Engineer: How does a binder grip a surface where greasy methionine, valine and phenylalanine side chains lie among charged groups and exposed backbone? That is the problem posed by this YCII-related domain-containing protein from an unclassified Caulobacter.

Target sequence: MKYILMMQYPAAGGDVPSMDQWPQAAVQAHMEHLRLFREEFTTSGEMIVTHALAGPDDARFVRARQGAAPEVTDGPFPETKEFLAGYVIVDVDTAERAYYAASRWSEGPGPDGAPLNLPVEVRRIMWASGEDM

Starting minibinder: DKERRFSLFLHFLSLFMLLDEMGEFPNRDEIFSAFREALQSGDDDTAEEVLRYLYDEFKDSSNSDVREAVQSLLDKFLEMRAEQ

A model of the two together, with the target as the first chain:
Amino acid sequence: MKYILMMQYPAAGGDVPSMDQWPQAAVQAHMEHLRLFREEFTTSGEMIVTHALAGPDDARFVRARQGAAPEVTDGPFPETKEFLAGYVIVDVDTAERAYYAASRWSEGPGPDGAPLNLPVEVRRIMWASGEDM
Amino acid sequence: DKERRFSLFLHFLSLFMLLDEMGEFPNRDEIFSAFREALQSGDDDTAEEVLRYLYDEFKDSSNSDVREAVQSLLDKFLEMRAEQ
């Protein structure tokens, strides 16, 4: 069973410090946790893909217009204090295994070294048309 | 502005993770510290020097993801400078 895991990180200018404001040692510890997470699920054969996304200033919303060029607007919305930094696709035997993977990602160390415990959205992939899955 | 600098930092982290996994990252900690401090202090000359160094080191990498990452990061930074 394939699941997508999506975690939102704090954006700049919000009440929760964004990663650019953390002590350097805290950023490095968080990055090491992400490496260990990838290694664990790659070694188990459950990791399908993990992608880091460009920052929110690269985000665009595109809306079709009948008989015209598409509408392209900047994203995210001005009030947004979180952004999707990346996603993971796992192939696991049970939903509970997907929740375990999500919890491992969620508990990465924050600016004070304590687990962030940020929520991870877990959604089952019902079908896919991609080539390299 | 702060959003653009944050997005540049995230782009740099993605390149950093990619290079670190490849095991081809000399002076890793020094480069990380130099770029982060330059972004935080608004020292755009130092930030550009770091990104140009990374571009020169990795523009001919056998890994196409690395080649694309060093090019796009430098281009994004230069675009930000031009708009200031």

Analyst: The binder meets it mainly with helices 1 and 2, while K76 in helix 4 pairs with target D57 and D58. All structures and outcomes here are computed, with a predicted interface score, rather than an experiment, settling each comparison.

Engineer: What does the substitution R4Q do, early in helix 1?

Analyst: It ranks about the same, so the starting design stays. Arginine and glutamine both merely graze target D57, suggesting that the positive charge contributes little.

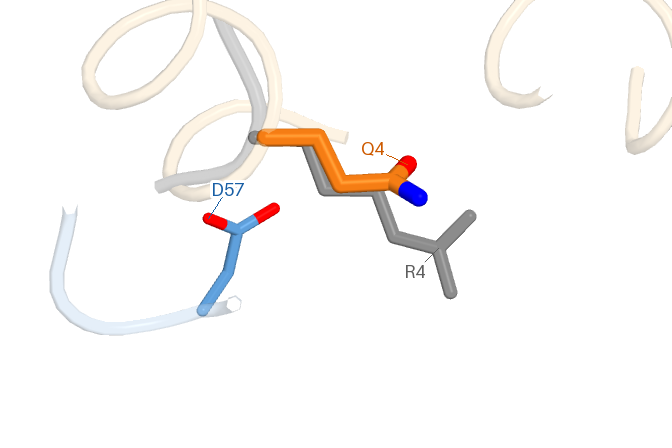
R4Q beside target D57, with the old side chain gray, the new one orange and target residues blue. The close-ups each come from a single predicted structure, whose polar contacts are dashed; the description keeps to bonds found in a majority of the models.

Engineer: And L13M/S14I, further along that helix?

Analyst: Predicted binding is stronger, making this the best design so far. M13 keeps leucine's contacts with target V27 and M31 and adds target M19. I14 rests against target A52, which serine hardly reached. Fuller hydrophobic coverage may help, but neither substitution can take the credit alone.

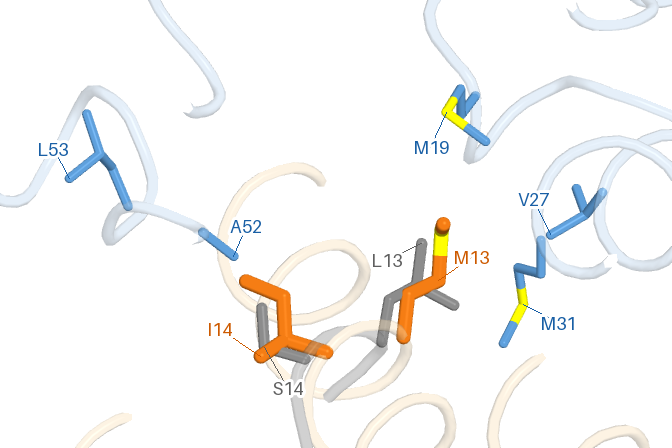
L13M/S14I with target M19, V27, M31, A52 and L53.

Engineer: What about D20N/Q40M, in helices 1 and 2 respectively?

Analyst: The pair ranks worse and is dropped. Binder position 20 only brushes target M31 either way. M40 presses against target D20 more than glutamine did, but a nonpolar side chain is plausibly a poor partner for a carboxylate.

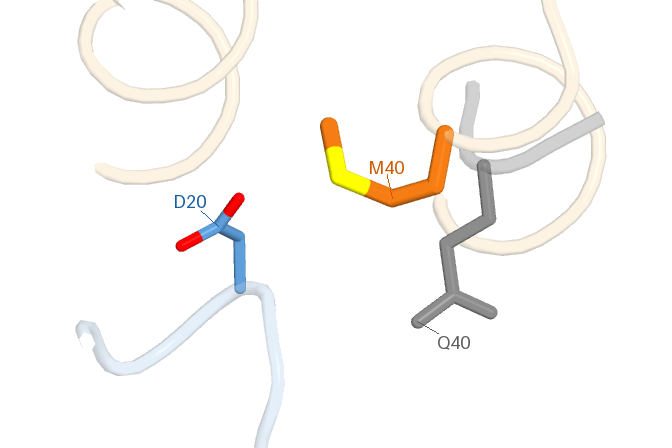
Q40M beside target D20.

Engineer: How does E3Q/F9M/L10I/F16S fare, all in helix 1?

Analyst: Far worse by the score, with no reliable binding pose. F9 had covered target M19, D20 and V27, and L10 met target F83, while E3 and F16 were peripheral. Disturbed packing is a likely cause, though the blame cannot be divided.

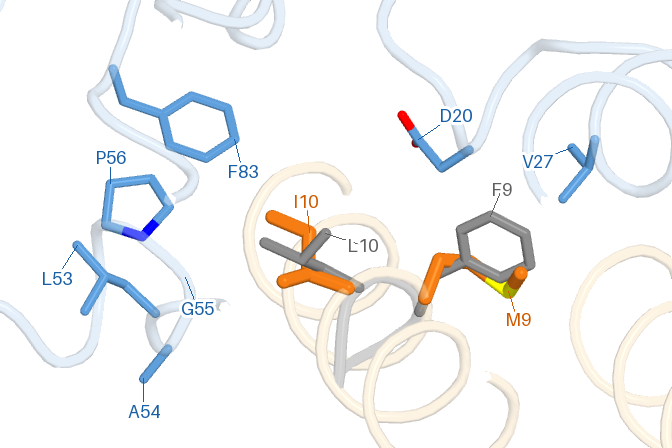
L10I and F9M with target D20, V27, L53, A54, G55, P56 and F83.

Engineer: What happens with R36T in helix 2?

Analyst: The ranking hardly moves, and it is not kept. Arginine hydrogen-bonds to the backbone of target W22 and leans on target Q24, whereas threonine just skims Q24. Arginine's contacts seem dispensable.

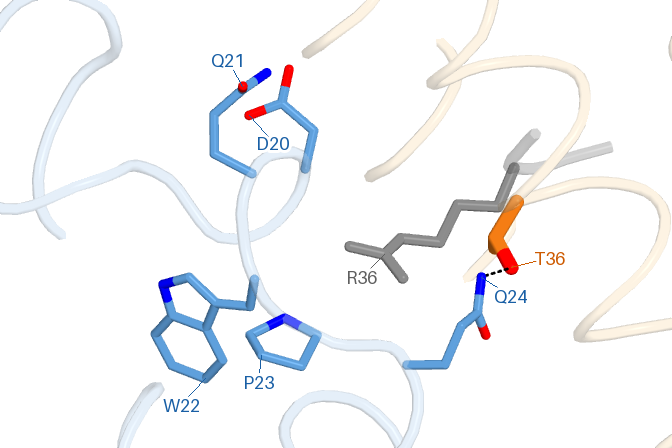
R36T beside target residues D20 through Q24.

Engineer: And R28H/R36D in the same helix?

Analyst: Level with the best design so far, which stays. H28 loses arginine's hydrogen bond to target Q28, and D36 trades the backbone bond at target W22 for one to target Q24. These changes may offset each other or simply matter little.

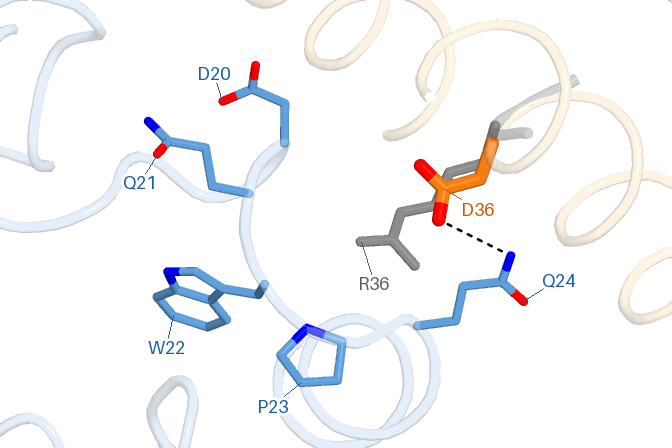
R36D beside target residues D20 through Q24.

Engineer: What comes of K2F/F6V/D29V/S33Y, across both helices?

Analyst: It ranks far worse, and the complex cannot be modelled with confidence. F6 had nestled among target A12, S18, M19, D20 and F83, a space valine probably cannot fill. But S33 had also hydrogen-bonded to target Q24, and the marginal K2 and D29 change too, so the cause is uncertain.

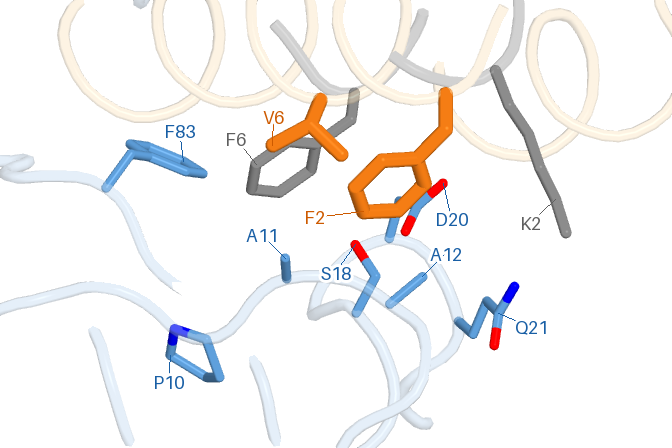
F6V and K2F with target P10, A11, A12, S18, D20, Q21 and F83.

Engineer: How about M17E in helix 1 with D29T in helix 2?

Analyst: Predicted binding weakens, so both are discarded. E17 forms a salt bridge with target R38 but gives up methionine's contact with target L34. Position 29 stays at the fringe of target Q24. The new ion pair may not repay the lost hydrophobic contact.

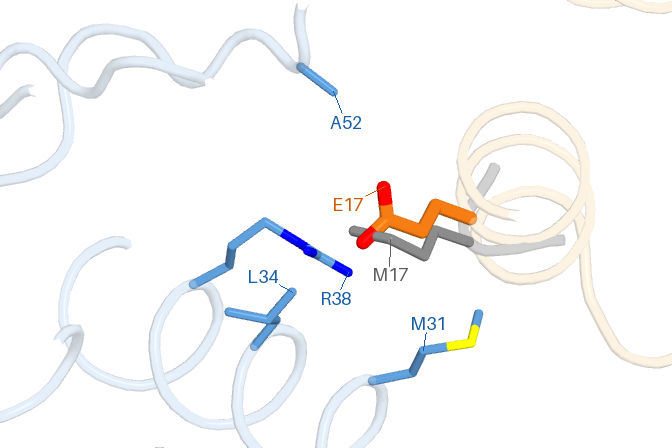
M17E with target M31, L34, R38 and A52.

Engineer: What does E21D do in helix 1?

Analyst: It makes no real difference to the ranking and is not adopted. The shorter acid still forms the salt bridge with target R38, so either length appears to serve.

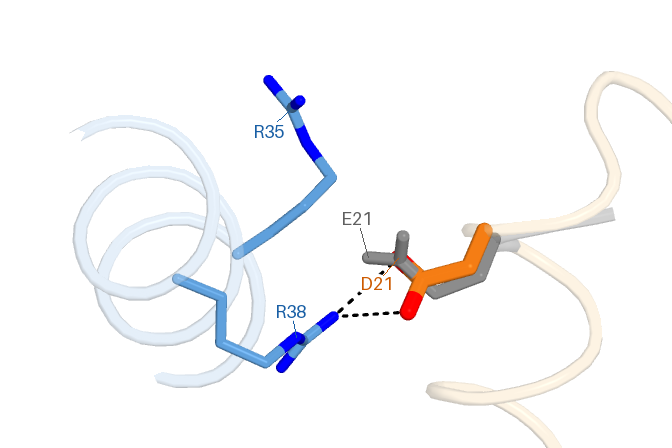
E21D with target R35 and R38.

Engineer: And E3D/R4F/F9L in helix 1, together with Q40Y in helix 2?

Analyst: This is far inferior by the score, leaving no dependable pose. Of the replaced residues, only F9 had substantial contacts, with target M19, D20 and V27. That makes losing its ring a suspect, without proving it.

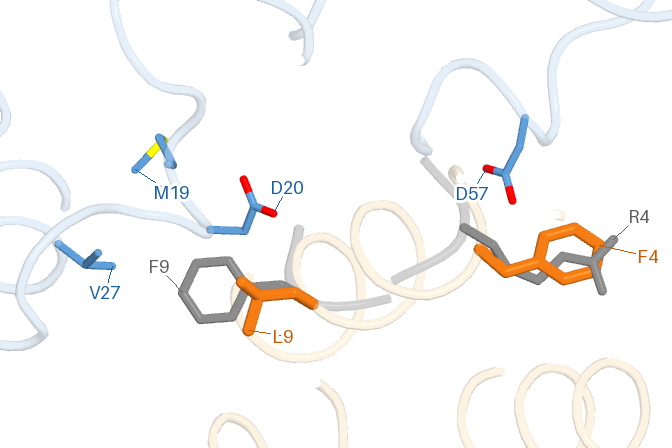
F9L and R4F with target M19, D20, V27 and D57.

Engineer: What about R36Y in helix 2?

Analyst: It ranks better and becomes the best design so far. Tyrosine retains the backbone hydrogen bond to target W22, adds bonds to the backbone of target M19 and D20, and lies against target Q24 and V27. Binder Q40 now bonds to the W22 backbone too. A rigid ring with a polar tip seems to fit here in a way that arginine, threonine and aspartate do not.

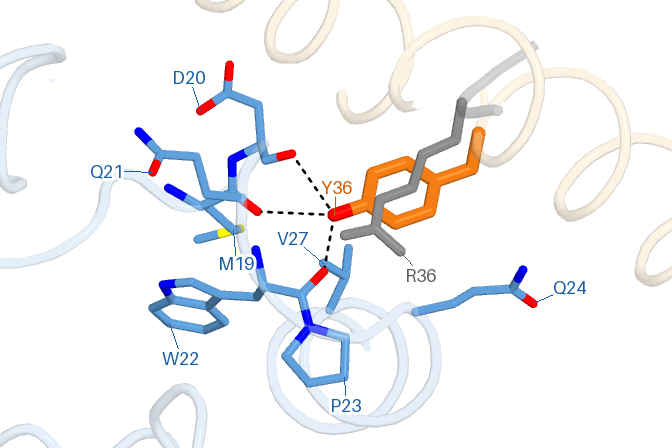
R36Y with target residues M19 through Q24 and V27.

Engineer: How does R4Q behave on this background?

Analyst: The result is essentially a tie, so R4 stays. Neither side chain holds a lasting contact with the target.

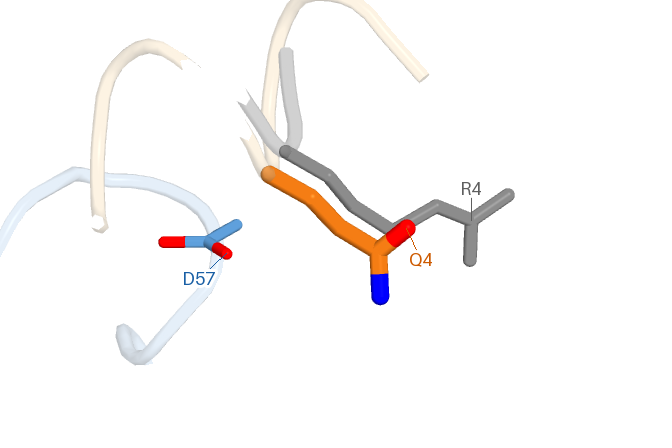
R4Q near target D57.

Engineer: What is the effect of F32V in helix 2?

Analyst: Predicted binding is far weaker, and it is rejected. Phenylalanine spans target Q24, Q28 and M31, while valine scarcely reaches the glutamines. Binder R28 also loses its bond to target Q28, and Y36 its bond to target M19. The ring probably both fills space and steadies its neighbors.

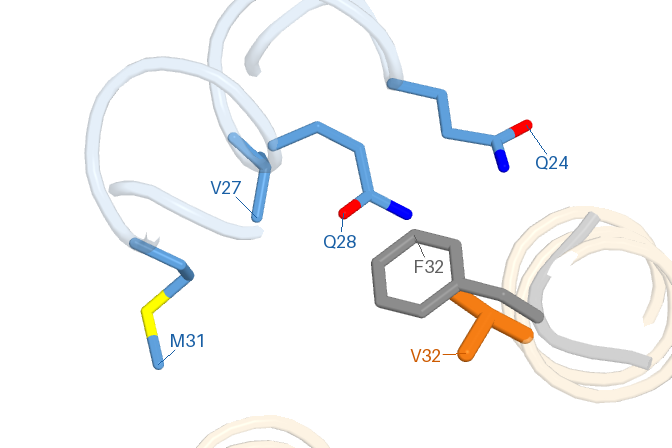
F32V with target Q24, V27, Q28 and M31.

Engineer: And L10S in helix 1?

Analyst: That ranks worse, so leucine remains. Small, polar serine loses the contact with target F83, and binder F6 slips away from target A12, S18 and D20. L10 apparently helps seat this end of the helix.

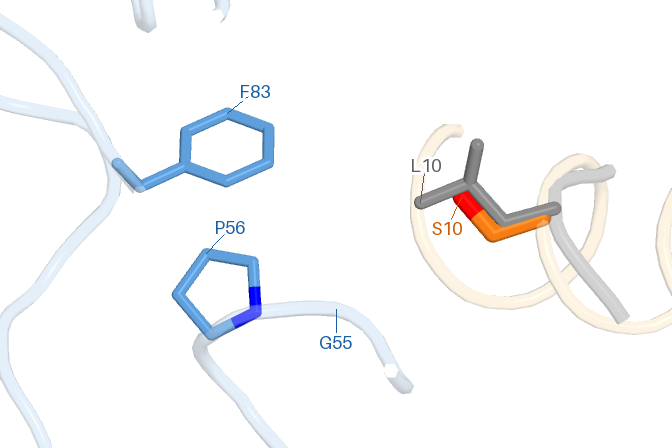
L10S with target G55, P56 and F83.

Engineer: What about R4Q/M13L/E21D in helix 1, plus L39Y in helix 2?

Analyst: The combination is superior by the score and is now the best design so far. Q4 grazes target D57, L13 keeps target M31 but loses target M19, and D21 preserves the bridge to target R38. Y39 lies against target D20 and hydrogen-bonds to it, where leucine made no stable contact. R4Q and E21D were each neutral earlier, so Y39 is a plausible contributor, though this trial does not isolate it.

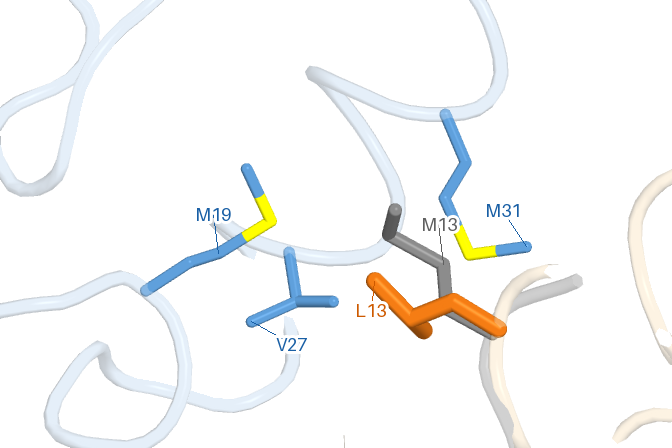
M13L with target M19, V27 and M31.

Engineer: What does Y39G do from there?

Analyst: It weakens predicted binding, so tyrosine stays. Glycine has no side chain to reach target D20, and Y36 loses its backbone bonds to target M19 and D20. This supports a role for Y39, although glycine may also loosen the helix.

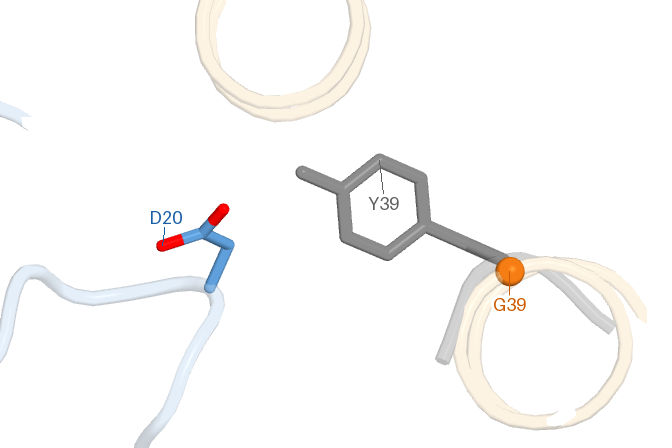
Y39G beside target D20.

Engineer: And Q40M alone, at the next position?

Analyst: It is inferior by the score and is not kept. Methionine cannot replace glutamine's hydrogen bond to the backbone of target W22 and only brushes target D20. Y36 again loses its bonds to target M19 and D20, suggesting that these contacts depend on one another.

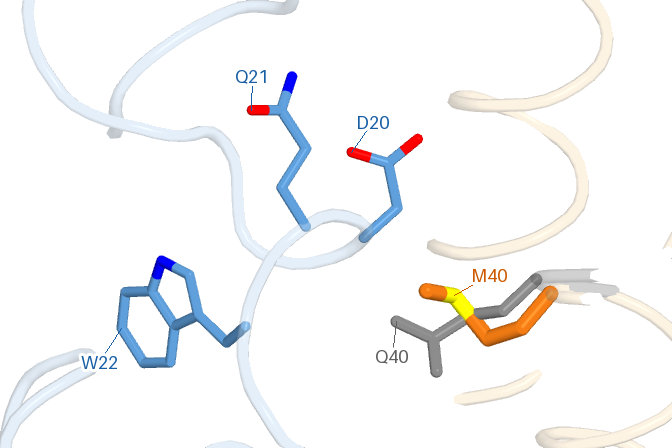
Q40M with target D20, Q21 and W22.

Engineer: How does Q40K compare?

Analyst: It ranks about even, and glutamine is retained. Lysine keeps the bond to the backbone of target W22, though Y36 loses its bond to target M19. Given methionine's result, position 40 seems to favor a hydrogen-bond donor, charged or neutral.

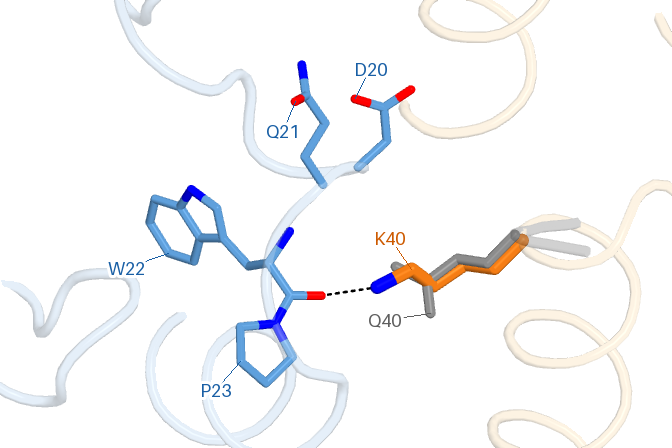
Q40K with target D20, Q21, W22 and P23.

Engineer: What happens with F9W/L10H/L13V in helix 1 and F32V in helix 2?

Analyst: The design ranks far worse and is set aside. W9 keeps target D20 but loses target M19 and V27. H10 leaves target F83 for target A54, A85 and a backbone bond to target L53. V13 touches target M19 and M31, while V32 again falls short of target Q24 and Q28. F32V was very costly alone, so the other substitutions cannot be judged separately.

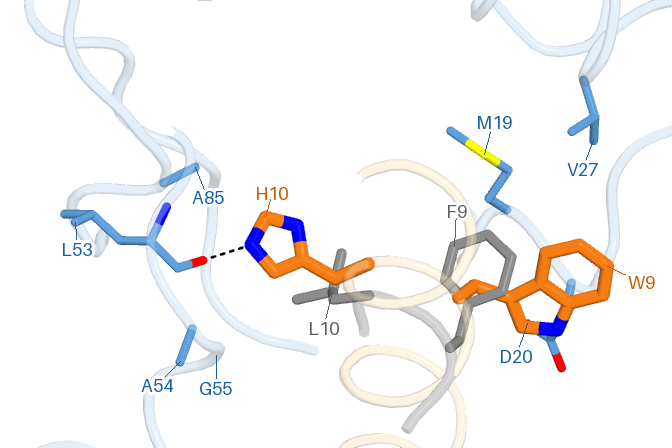
L10H and F9W with target M19, D20, V27, L53, A54, G55 and A85.

Engineer: Which design comes out best overall?

Analyst: The one produced by R4Q/M13L/E21D/L39Y. It ranks far better than the start and has a confidently predicted interface. With position 13 back to leucine, its net substitutions are R4Q/S14I/E21D/R36Y/L39Y.

Final sequence: DKEQRFSLFLHFLILFMLLDDMGEFPNRDEIFSAFYEAYQSGDDDTAEEVLRYLYDEFKDSSNSDVREAVQSLLDKFLEMRAEQ

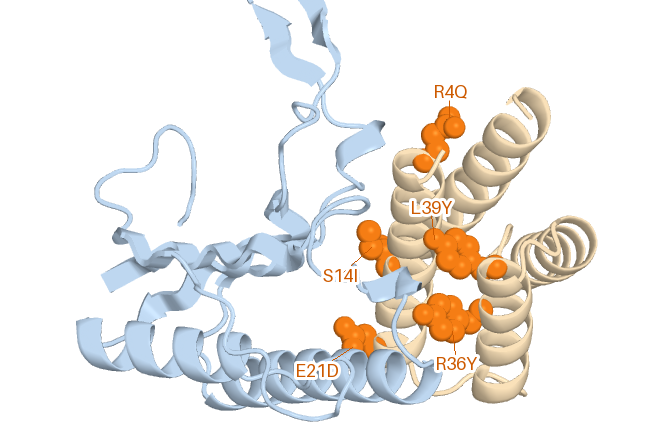
The whole final complex, with the target pale blue, the binder pale orange and side chains that differ from the start as orange spheres.

Engineer: So what does this target want from a binder?

Analyst: The predictions favor a hydrophobic face bordered by hydrogen-bond donors. The clearest packing preferences are a large ring at binder position 32, against target Q24, Q28 and M31, and leucine at 10, against target F83. F6 and F9 also look important, though they were only changed in groups. Leucine or methionine at 13 and isoleucine at 14 extend that face over target M31 and A52.

Around target M19 through W22, the predictions favor tyrosines at binder positions 36 and 39 and a donor such as glutamine or lysine at 40. Either acid at 21 pairs with target R38, K76 keeps its pairing with target D57 and D58, and position 4 accepts arginine or glutamine. They disfavor shrinking the side chains at 10, 32 or 39, placing methionine at 40 and, less certainly, trading the hydrophobic contact at 17 for a salt bridge.